# A minibinder on the surface of a methionine sulfoxide reductase

The surface this binder covers belongs to peptide-methionine (R)-S-oxide reductase from Oikopleura dioica. It runs from a helical patch rich in small hydrophobic side chains, across a loop of glycines, threonines and serines, to a set of strands with aromatic residues among and beside them. The binder is a largely helical protein of 81 residues.

Target sequence: MLAAEFKKPKMHCVEGKRKENFRKRFSEEELRKRLSVVEYAVTQLGGTDTSGSSRYLEETRNGFYHCVVCTKPLFASTAKFRHCGWPSFDRAQNDSITETVERGQHGVKLTEASCADCGAHLGHKFKDGPTESKLRYCINGSALEFKKAEA

Starting binder sequence: QSLEEKLDEALAKVFTPEEAEEVRNAAIVRFVYPGEKYGLPNETGLSEEEQIQAVDKLQNQPEEVQDKFIKAMTLYKKSLQ

Predicted complex (target, then binder):
């Protein structure tokens, strides 16, 4: 299966106006009550799961990984491949991900992946993947909810 | 001011020193040195198992402690701006 074409992210982090175009769907109070501390830390504050901690590292069932915040389907199980430490995908569902280039210290470029519907931080995209697409979406398991496909 | 100093300042605004020590490693692994995800060396000073244990320890704390942790990390992230 070939990877979907990369789409440029919506302009959600260049100016405050673009961030406001997400329109907050959920209050901070609601999210703090509904999300676990880890889910909140990752999706709302940009925190990172520890290497090896995700419940999805060995998940192999057929289904879809949805945004834990807004339930948008983000990655199909067929896009998943094994990599060290974090759930990894070689492609995202169409229009599911906003990608933003960040510059870290020393000029290191990172591409943030966030949910296109609610803005939840998910992880990062790299171009070092093992499949034909060369893509690796390195995603925090705490940002995802797996839903098994019905038989 | 180093990232750990900024972290410790943020923790001190919300926690006593004893309480802050209970949650500090979770903050270190999630927010200060997540570098292994980006192909950088592990700078936390903790093994993978210790990192998992630190996060699990926080998740097993009372809800009040978890809420204070979120407040502290919000302050830390603002201090980086």
């Amino acid at each position: 299966m070939l990877a979907a074409e990369f789409k440029k992210p919506k302009m959600h982090c260049v100016e405050g106006k673009r961030k406001e175009n997400f329109r907050k769907r959920f209050s901070e109070e609601e999210l703090r009550k509904r999300l676990s501390v880890v889910e909140y830390a990752v999706t709302q504050l940009g925190g990172t799961d520890t290497s090896g901690s995700s419940r999805y590292l060995e998940e192999t069932r057929n289904g879809f990984y949805h945004c834990v915040v807004c339930t948008k389907p983000l990655f199909a199980s067929t896009a998943k491949f094994r990599h060290c430490g974090w759930p990894s995908f070689d492609r995202a569902q169409n229009d599911s991900i906003t990608e933003t280039v960040e510059r870290g210290q020393h000029g290191v470029k990172l591409t943030e992946a966030s949910c296109a519907d609610c803005g939840a931080h998910l992880g990062h995209k790299f171009k070092d993947g093992p499949t034909e697409s060369k893509l690796r979406y390195c995603i925090n398991g705490s940002a995802l909810e797996f839903k098994k496909a019905e038989a | 001011q180093s990232l750990e100093e900024k972290l410790d300042e943020a923790l001190a605004k919300v926690f006593t020193p004893e309480e802050a020590e209970e949650v500090r490693n979770a903050a270190i692994v999630r927010f200060v040195y997540p570098g292994e995800k980006y192909g950088l060396p592990n700078e936390t000073g903790l093994s993978e198992e210790e990192q998992i244990q630190a996060v699990d320890k926080l998740q097993n704390q009372p809800e009040e402690v978890q809420d204070k942790f979120i407040k502290a990390m919000t302050l830390y992230k603002k201090s980086l701006q």

All structures and outcomes here are computational predictions, and none has been tested by experiment. Each round makes one mutation in the parent sequence, meaning the best design so far, and is judged against that parent.

## Binder helix 3 beside the target's Trp86

If Lys37→Trp is made, the binder is predicted to bind about equally well. The binder's lysine lies against the target's Thr48, Trp86 and Cys138 and hydrogen bonds to Asn140. Tryptophan keeps these neighbours, extends to Gly123, His124 and Ile139, and hydrogen bonds to His124 instead. Meanwhile, the binder's Tyr38 loses its contact with that histidine. The gains and losses may simply cancel, and the parent sequence keeps its lysine.

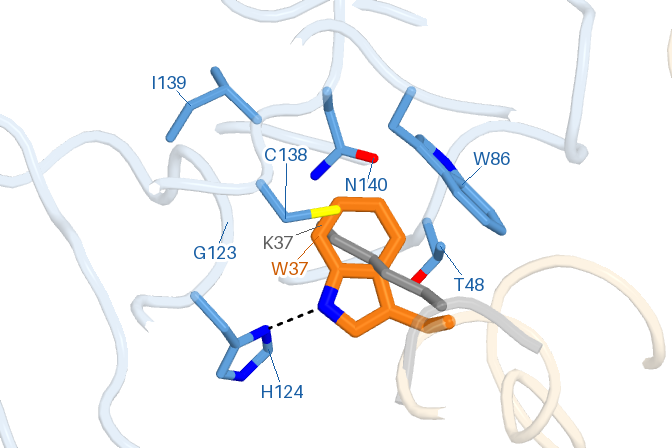
Lys37→Trp near the target's Trp86, His124 and Cys138, with the old side chain in gray, the new one in orange and target residues in blue. These views use one predicted model apiece and draw its polar contacts as dashes; the description keeps to bonds found in a majority of the models.

## Binder helix 5 and the target's helical patch

Introducing Phe69→Lys sharply lowers the predicted affinity. The binder's phenylalanine only grazes the target's Val37, and the lysine variant has no reliably modelled position on the target. So small a contact hardly explains the loss. The ring may instead support the binder's own fold, a job that a charged side chain would do poorly. Phe69 stays.

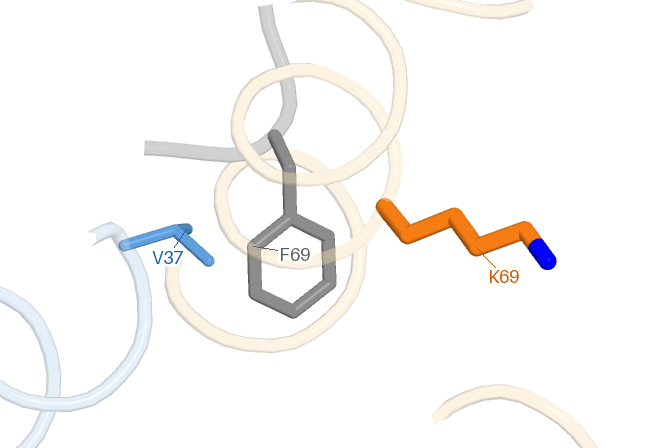
Phe69→Lys beside the target's Val37, with the variant laid onto the earlier design's pose.

The computed outcome of Lys77→Tyr is a less stable complex. The binder's lysine makes only glancing contact with the target's Leu45, whereas tyrosine reaches Lys8 and His12 near the target's N-terminus. The binder shifts, and its Ile70 gains the target's Arg32 but leaves Leu45. The new ring contacts seem not to pay for that displacement, and the mutation is dropped.

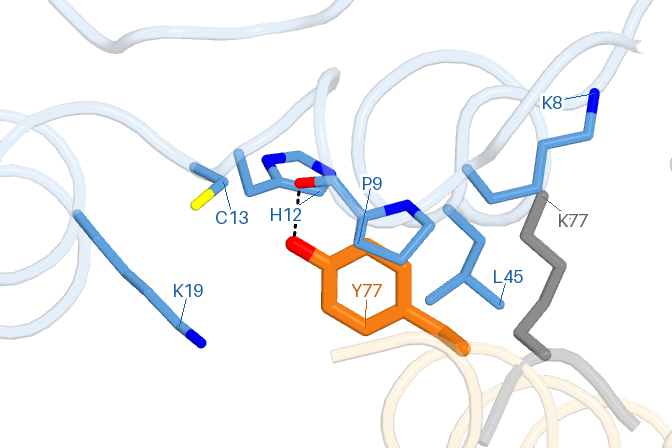
Lys77→Tyr with the target's Lys8, His12, Leu45 and nearby residues.

Gln66→His seems, in the prediction, to enhance affinity. Both side chains rest on the target's Val37, and the binder's Ile70 now also touches the target's Arg32. A flat, less flexible ring may sit more snugly on the valine, although the contacts change too little to establish a cause. His66 enters the parent sequence.

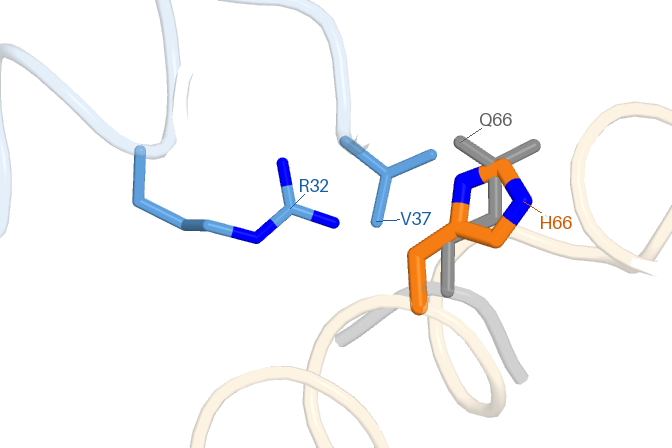
Gln66→His with the target's Arg32 and Val37.

## The Trp86 site and the target's Val37

For Lys37→Met, the prediction is that binding is up by a wide margin. Methionine keeps the lysine's contacts with the target's Thr48, Trp86 and Cys138, gives up the hydrogen bond to Asn140, and adds Ile139. Nearby, the binder's Tyr33 and Pro34 settle onto the target's Gln105, and its Tyr38 onto Gly104.

Methionine is unbranched and flexible like lysine, but has no charge that must shed water on burial. That probably suits this largely nonpolar site and lets the surrounding segment fit more closely. Met37 is carried forward alongside His66.

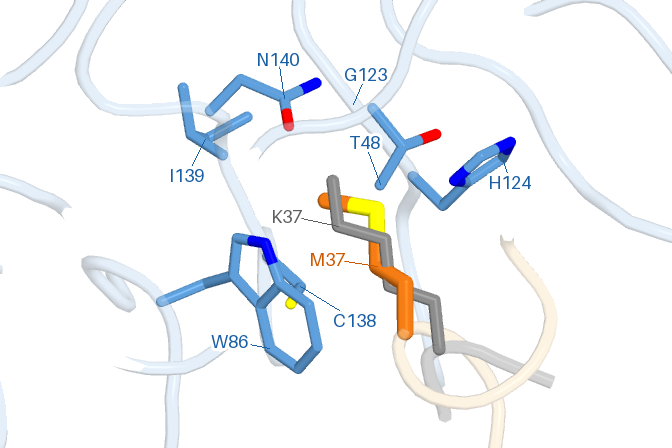
Lys37→Met among the target's Thr48, Trp86, Cys138, Ile139 and Asn140.

If Leu58→Glu is made, the binder is expected to bind far worse. Leu58, on binder helix 4, presses against the target's Val37, and with glutamate there the complex can no longer be modelled with confidence. A carboxylate is a poor partner for valine's methyl groups, and it may also unsettle the binder's own packing. The leucine is retained.

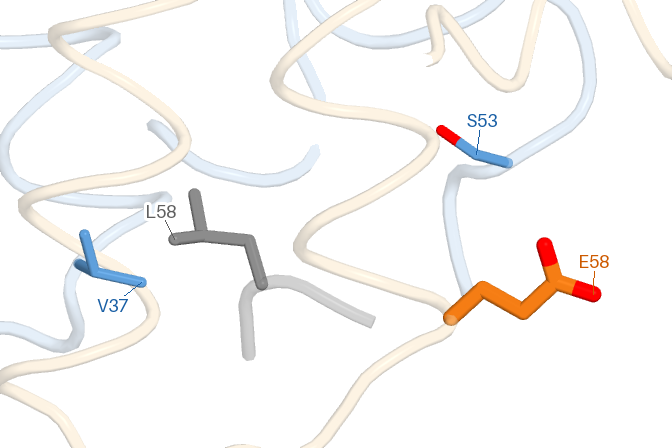
Leu58→Glu near the target's Val37 and Ser53, with the variant superimposed on the earlier design's pose.

## Binder helix 3 against the target's strands

Introducing Met37→Tyr greatly lowers the predicted affinity. Tyrosine still touches the target's Thr48, Trp86 and Cys138, but trades Ile139 for Gly123 and His124. It also hydrogen bonds to the His124 side chain and to the backbone of His124 and Cys138.

The cost appears next door. The binder's Tyr33 leaves the target's Gln105, while its Tyr38 moves onto His124, losing Gly104 and a hydrogen bond to the Gln105 backbone. New hydrogen bonds apparently cannot make up for a poorer fit of the whole segment, so Met37 stays.

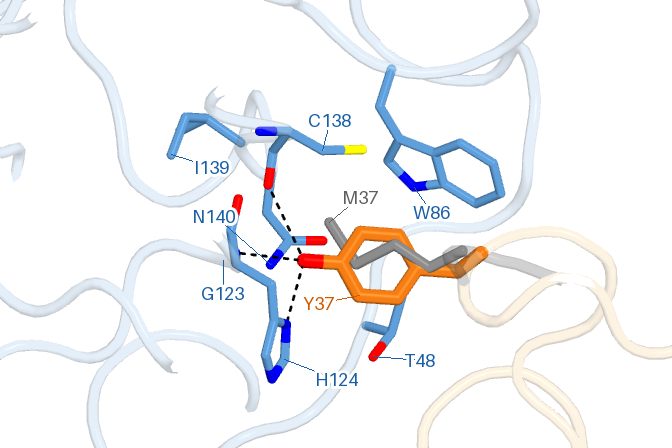
Met37→Tyr with the target's Trp86, Gly123, His124 and Cys138.

The modelled outcome of Tyr38→Leu is a strongly destabilized complex. The binder's tyrosine spans the target's Gly104, Gln105, Val108, Leu110 and Phe126, and hydrogen bonds to the Gln105 backbone. Leucine reaches only Leu110 and His124, and the binder's Tyr33, Pro34 and Gly35 all lose their hold on Gln105. The likely problem is that these contacts go with little to replace them. Tyr38 is kept.

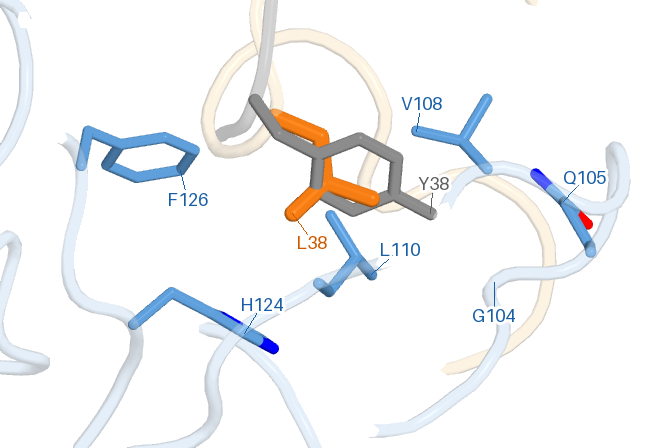
Tyr38→Leu with the target's Gly104, Gln105, Val108, Leu110, His124 and Phe126.

Met37→Leu appears to diminish the predicted affinity severely. Leucine keeps the target's Trp86 and Cys138 but misses Thr48 and Ile139. The contacts that arrived with methionine, from the binder's Tyr33, Pro34 and Tyr38 to the target's Gln105 and Gly104, also disappear. Hydrophobicity alone is evidently not enough: leucine is shorter and branched, and probably cannot follow the same path through the site. The parent sequence keeps methionine.

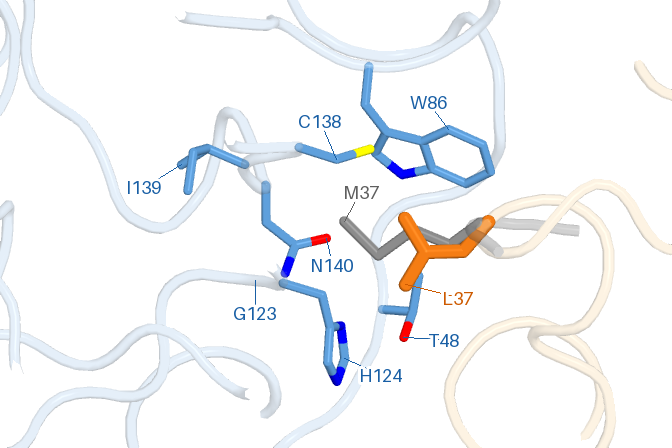
Met37→Leu among the target's Thr48, Trp86, Cys138 and Ile139.

## Around the target's Gln105

The computed call for Val32→His is that binding is down steeply. The binder's valine just brushes the target's Gln105, and histidine makes no lasting contact at all. The binder's Pro34 and Gly35 lose Gln105, and its Met37 loses the target's Thr48. New contacts from the binder's Arg30, Phe31 and Pro34 to the target's Thr48, Gly46 and Trp86, respectively, do not compensate. Valine may help shape this stretch of the binder, and it remains in place.

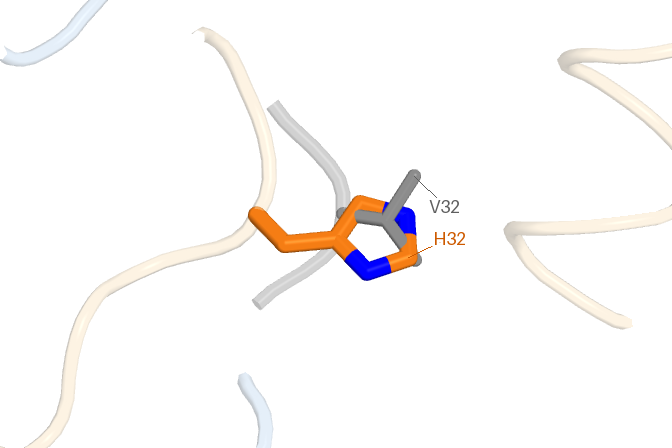
Val32→His, with no target residue close enough to be drawn.

If Gly35→Gln is made, the binder is predicted to bind much more weakly. The binder's glycine hydrogen bonds through its backbone to the target's Gln105, whereas the new glutamine finds no steady partner. The binder's Tyr33, Met37 and Tyr38 also lose the target's Gln105, Ile139 and Gly104, respectively, although Tyr38 picks up His124. Glycine permits close approach and unusual backbone angles, and either could matter here. The mutation is discarded.

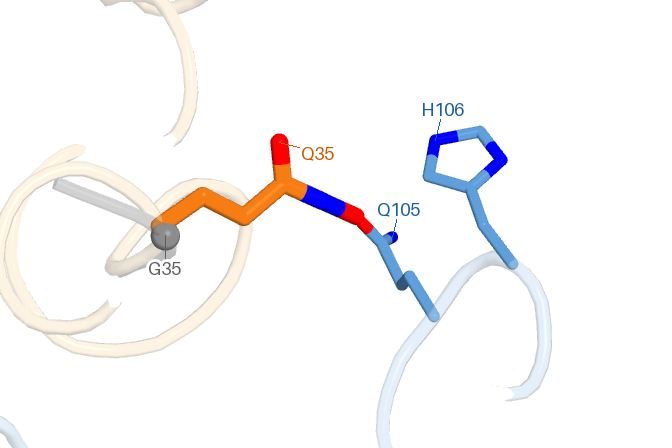
Gly35→Gln beside the target's Gln105 and His106.

Introducing Leu40→His lowers the expected affinity. From a binder loop, leucine lies against the target's Gln105 and Val108, while histidine only skims these and His106. The binder's Tyr33 and Gly35 again part from Gln105, and its Tyr38 from Gly104. A polar ring seems to fit the valine less well, loosening this whole edge of the interface. Leu40 stays.

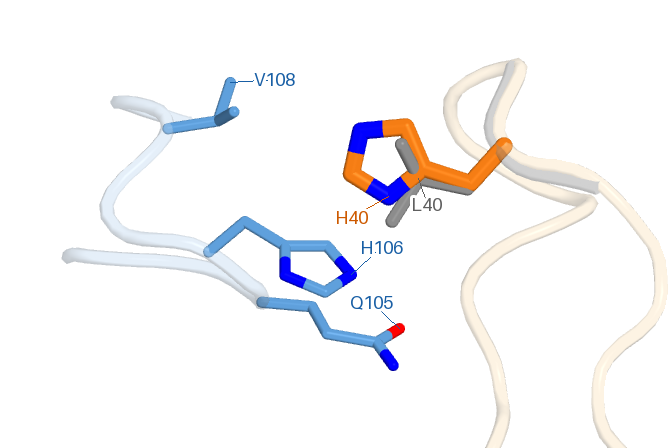
Leu40→His with the target's Gln105, His106 and Val108.

## The target's helical patch and adjoining loop

The predicted outcome of Met73→Phe is a destabilized complex. The binder's methionine is only marginally in touch with the target's Leu45. Phenylalanine makes fuller contact, but the binder's Ile70 loses that same leucine, as it did with Lys77→Tyr. The ring may be displacing a useful contact rather than adding one, and it is not adopted.

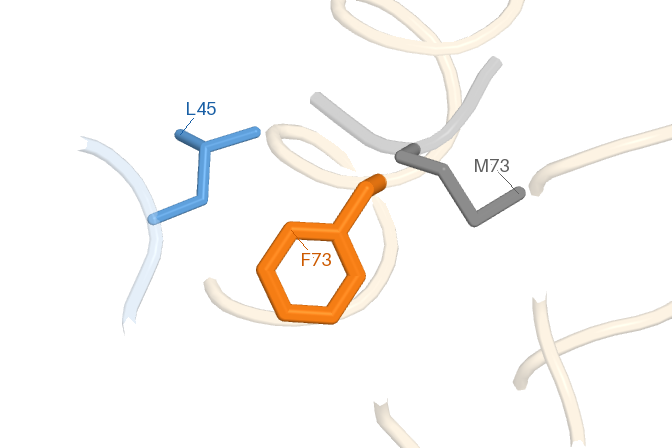
Met73→Phe beside the target's Leu45.

Arg30→Met seems to enhance the modelled affinity. The binder's arginine touches the target's Val38, forms a salt bridge with Asp49, and hydrogen bonds to the Thr48 backbone through both its side chain and its own backbone. Methionine keeps the Val38 contact and the bond between backbones, and now lies against Thr48. Elsewhere, the binder's Glu48 gains a hydrogen bond to the target's Ser51, while its Gln51 leaves Thr50.

A salt bridge competes with water and often contributes less than its appearance suggests. Nonpolar packing is plausibly worth more here. Met30 joins Met37 and His66 in the parent sequence.

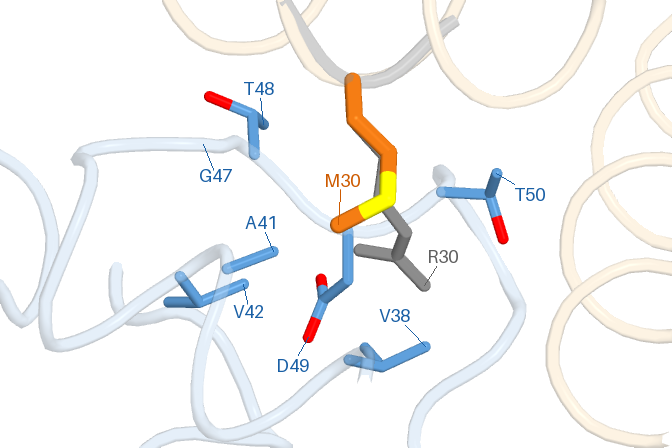
Arg30→Met with the target's Val38, Thr48, Asp49 and neighbouring residues.

For His66→Thr, the prediction is that binding is essentially flat. Like histidine, the binder's threonine rests on the target's Val37, and it adds a hydrogen bond to Arg32. A ring is therefore not essential. Perhaps either side chain covers the valine adequately with less flexibility than the original glutamine. With no clear gain, His66 stays.

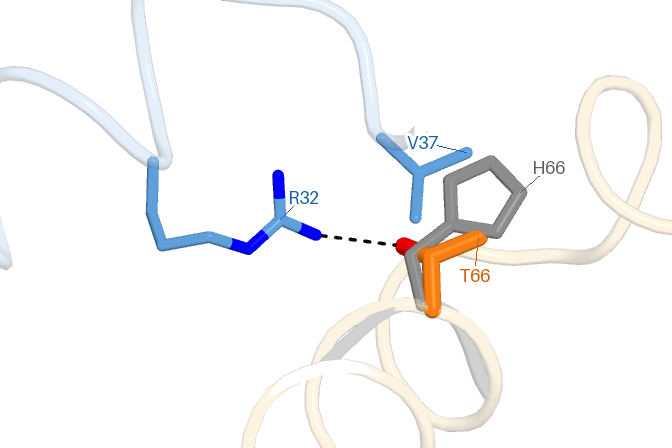
His66→Thr with the target's Arg32 and Val37.

If Glu48→Pro is made, the binder is expected to bind about as well as before. The binder's glutamate touches and hydrogen bonds to the target's Ser51, and proline has no consistent contact. That bond therefore seems to contribute little, which also makes it an unlikely explanation for the gain from Arg30→Met. The parent sequence is unchanged.

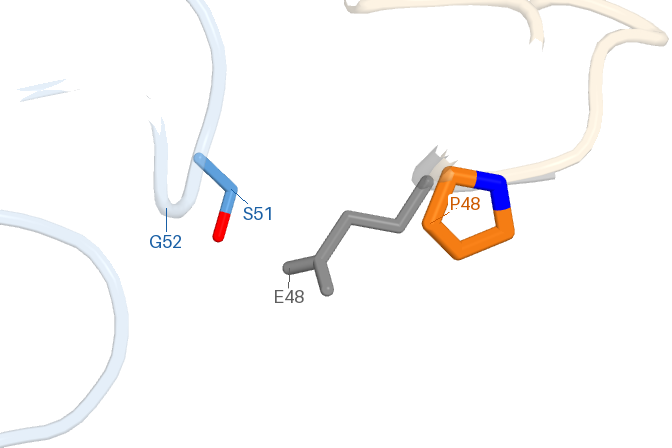
Glu48→Pro near the target's Ser51 and Gly52.

## The strand surface around the target's Leu110

Introducing Tyr38→Glu leaves the predicted affinity roughly intact. Glutamate gives up the tyrosine's broad footprint and its bond to the target's Gln105 backbone, touching only Leu110 and His124, just as leucine did. The binder's Tyr33 and Gly35 lose Gln105, and its Leu40 loses the target's Val108.

This time, however, other contacts form. The binder's Leu3 touches the target's Gln105, the backbone of its Val32 hydrogen bonds to that residue, and its Met37 reaches the target's Gly123. This rearrangement may compensate, though the contacts do not fully explain why glutamate is tolerated when leucine, in an earlier parent, was not. Tyr38 is retained.

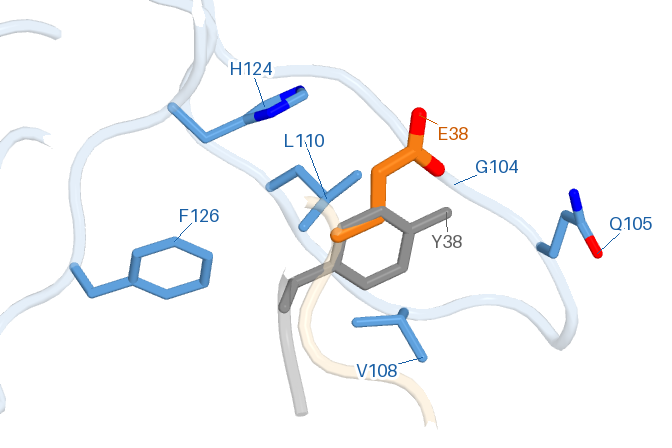
Tyr38→Glu with the target's Gln105, Val108, Leu110, His124 and Phe126.

## The whole interface

The best design carries Arg30→Met + Lys37→Met + Gln66→His. It is predicted to bind far better than the starting binder, and its interface is modelled with confidence.

Final binder sequence: QSLEEKLDEALAKVFTPEEAEEVRNAAIVMFVYPGEMYGLPNETGLSEEEQIQAVDKLQNQPEEVHDKFIKAMTLYKKSLQ

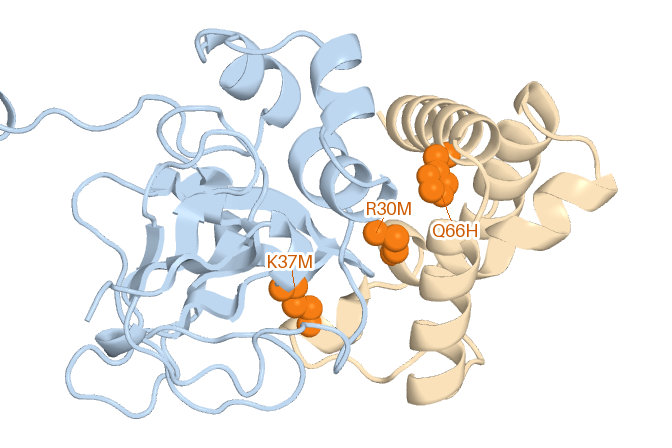
The whole final complex, with the target in pale blue, the binder in pale orange and the side chains that differ from the start as orange spheres.

The predictions favor a flexible, unbranched, uncharged side chain at binder position 37, against the target's Thr48, Trp86, Cys138 and Ile139. Methionine does best of those tried, with lysine, leucine and tyrosine well behind, and tryptophan only matching lysine. Methionine is also preferred to arginine at binder position 30, where its backbone pairs with that of the target's Thr48.

Around the target's Gln105, the predictions favor keeping the binder's small hydrophobic Val32, its Gly35 and its nonpolar Leu40. At binder position 38, tyrosine covers the target's strands broadly, glutamate is tolerated with rearranged contacts, and leucine is best avoided.

On the target's helical patch, the favored arrangement has the binder's Leu58 and either histidine or threonine at 66 against Val37, with the binder's Phe31 and Ile70 covering Ala41 and Leu45. The predictions argue against glutamate at binder position 58, lysine in place of Phe69, and aromatic rings at 73 or 77 that cost Ile70 its contact with the target's Leu45. Throughout, they tend to reward side chains that fit without disturbing their neighbours, more than those that simply add a hydrogen bond.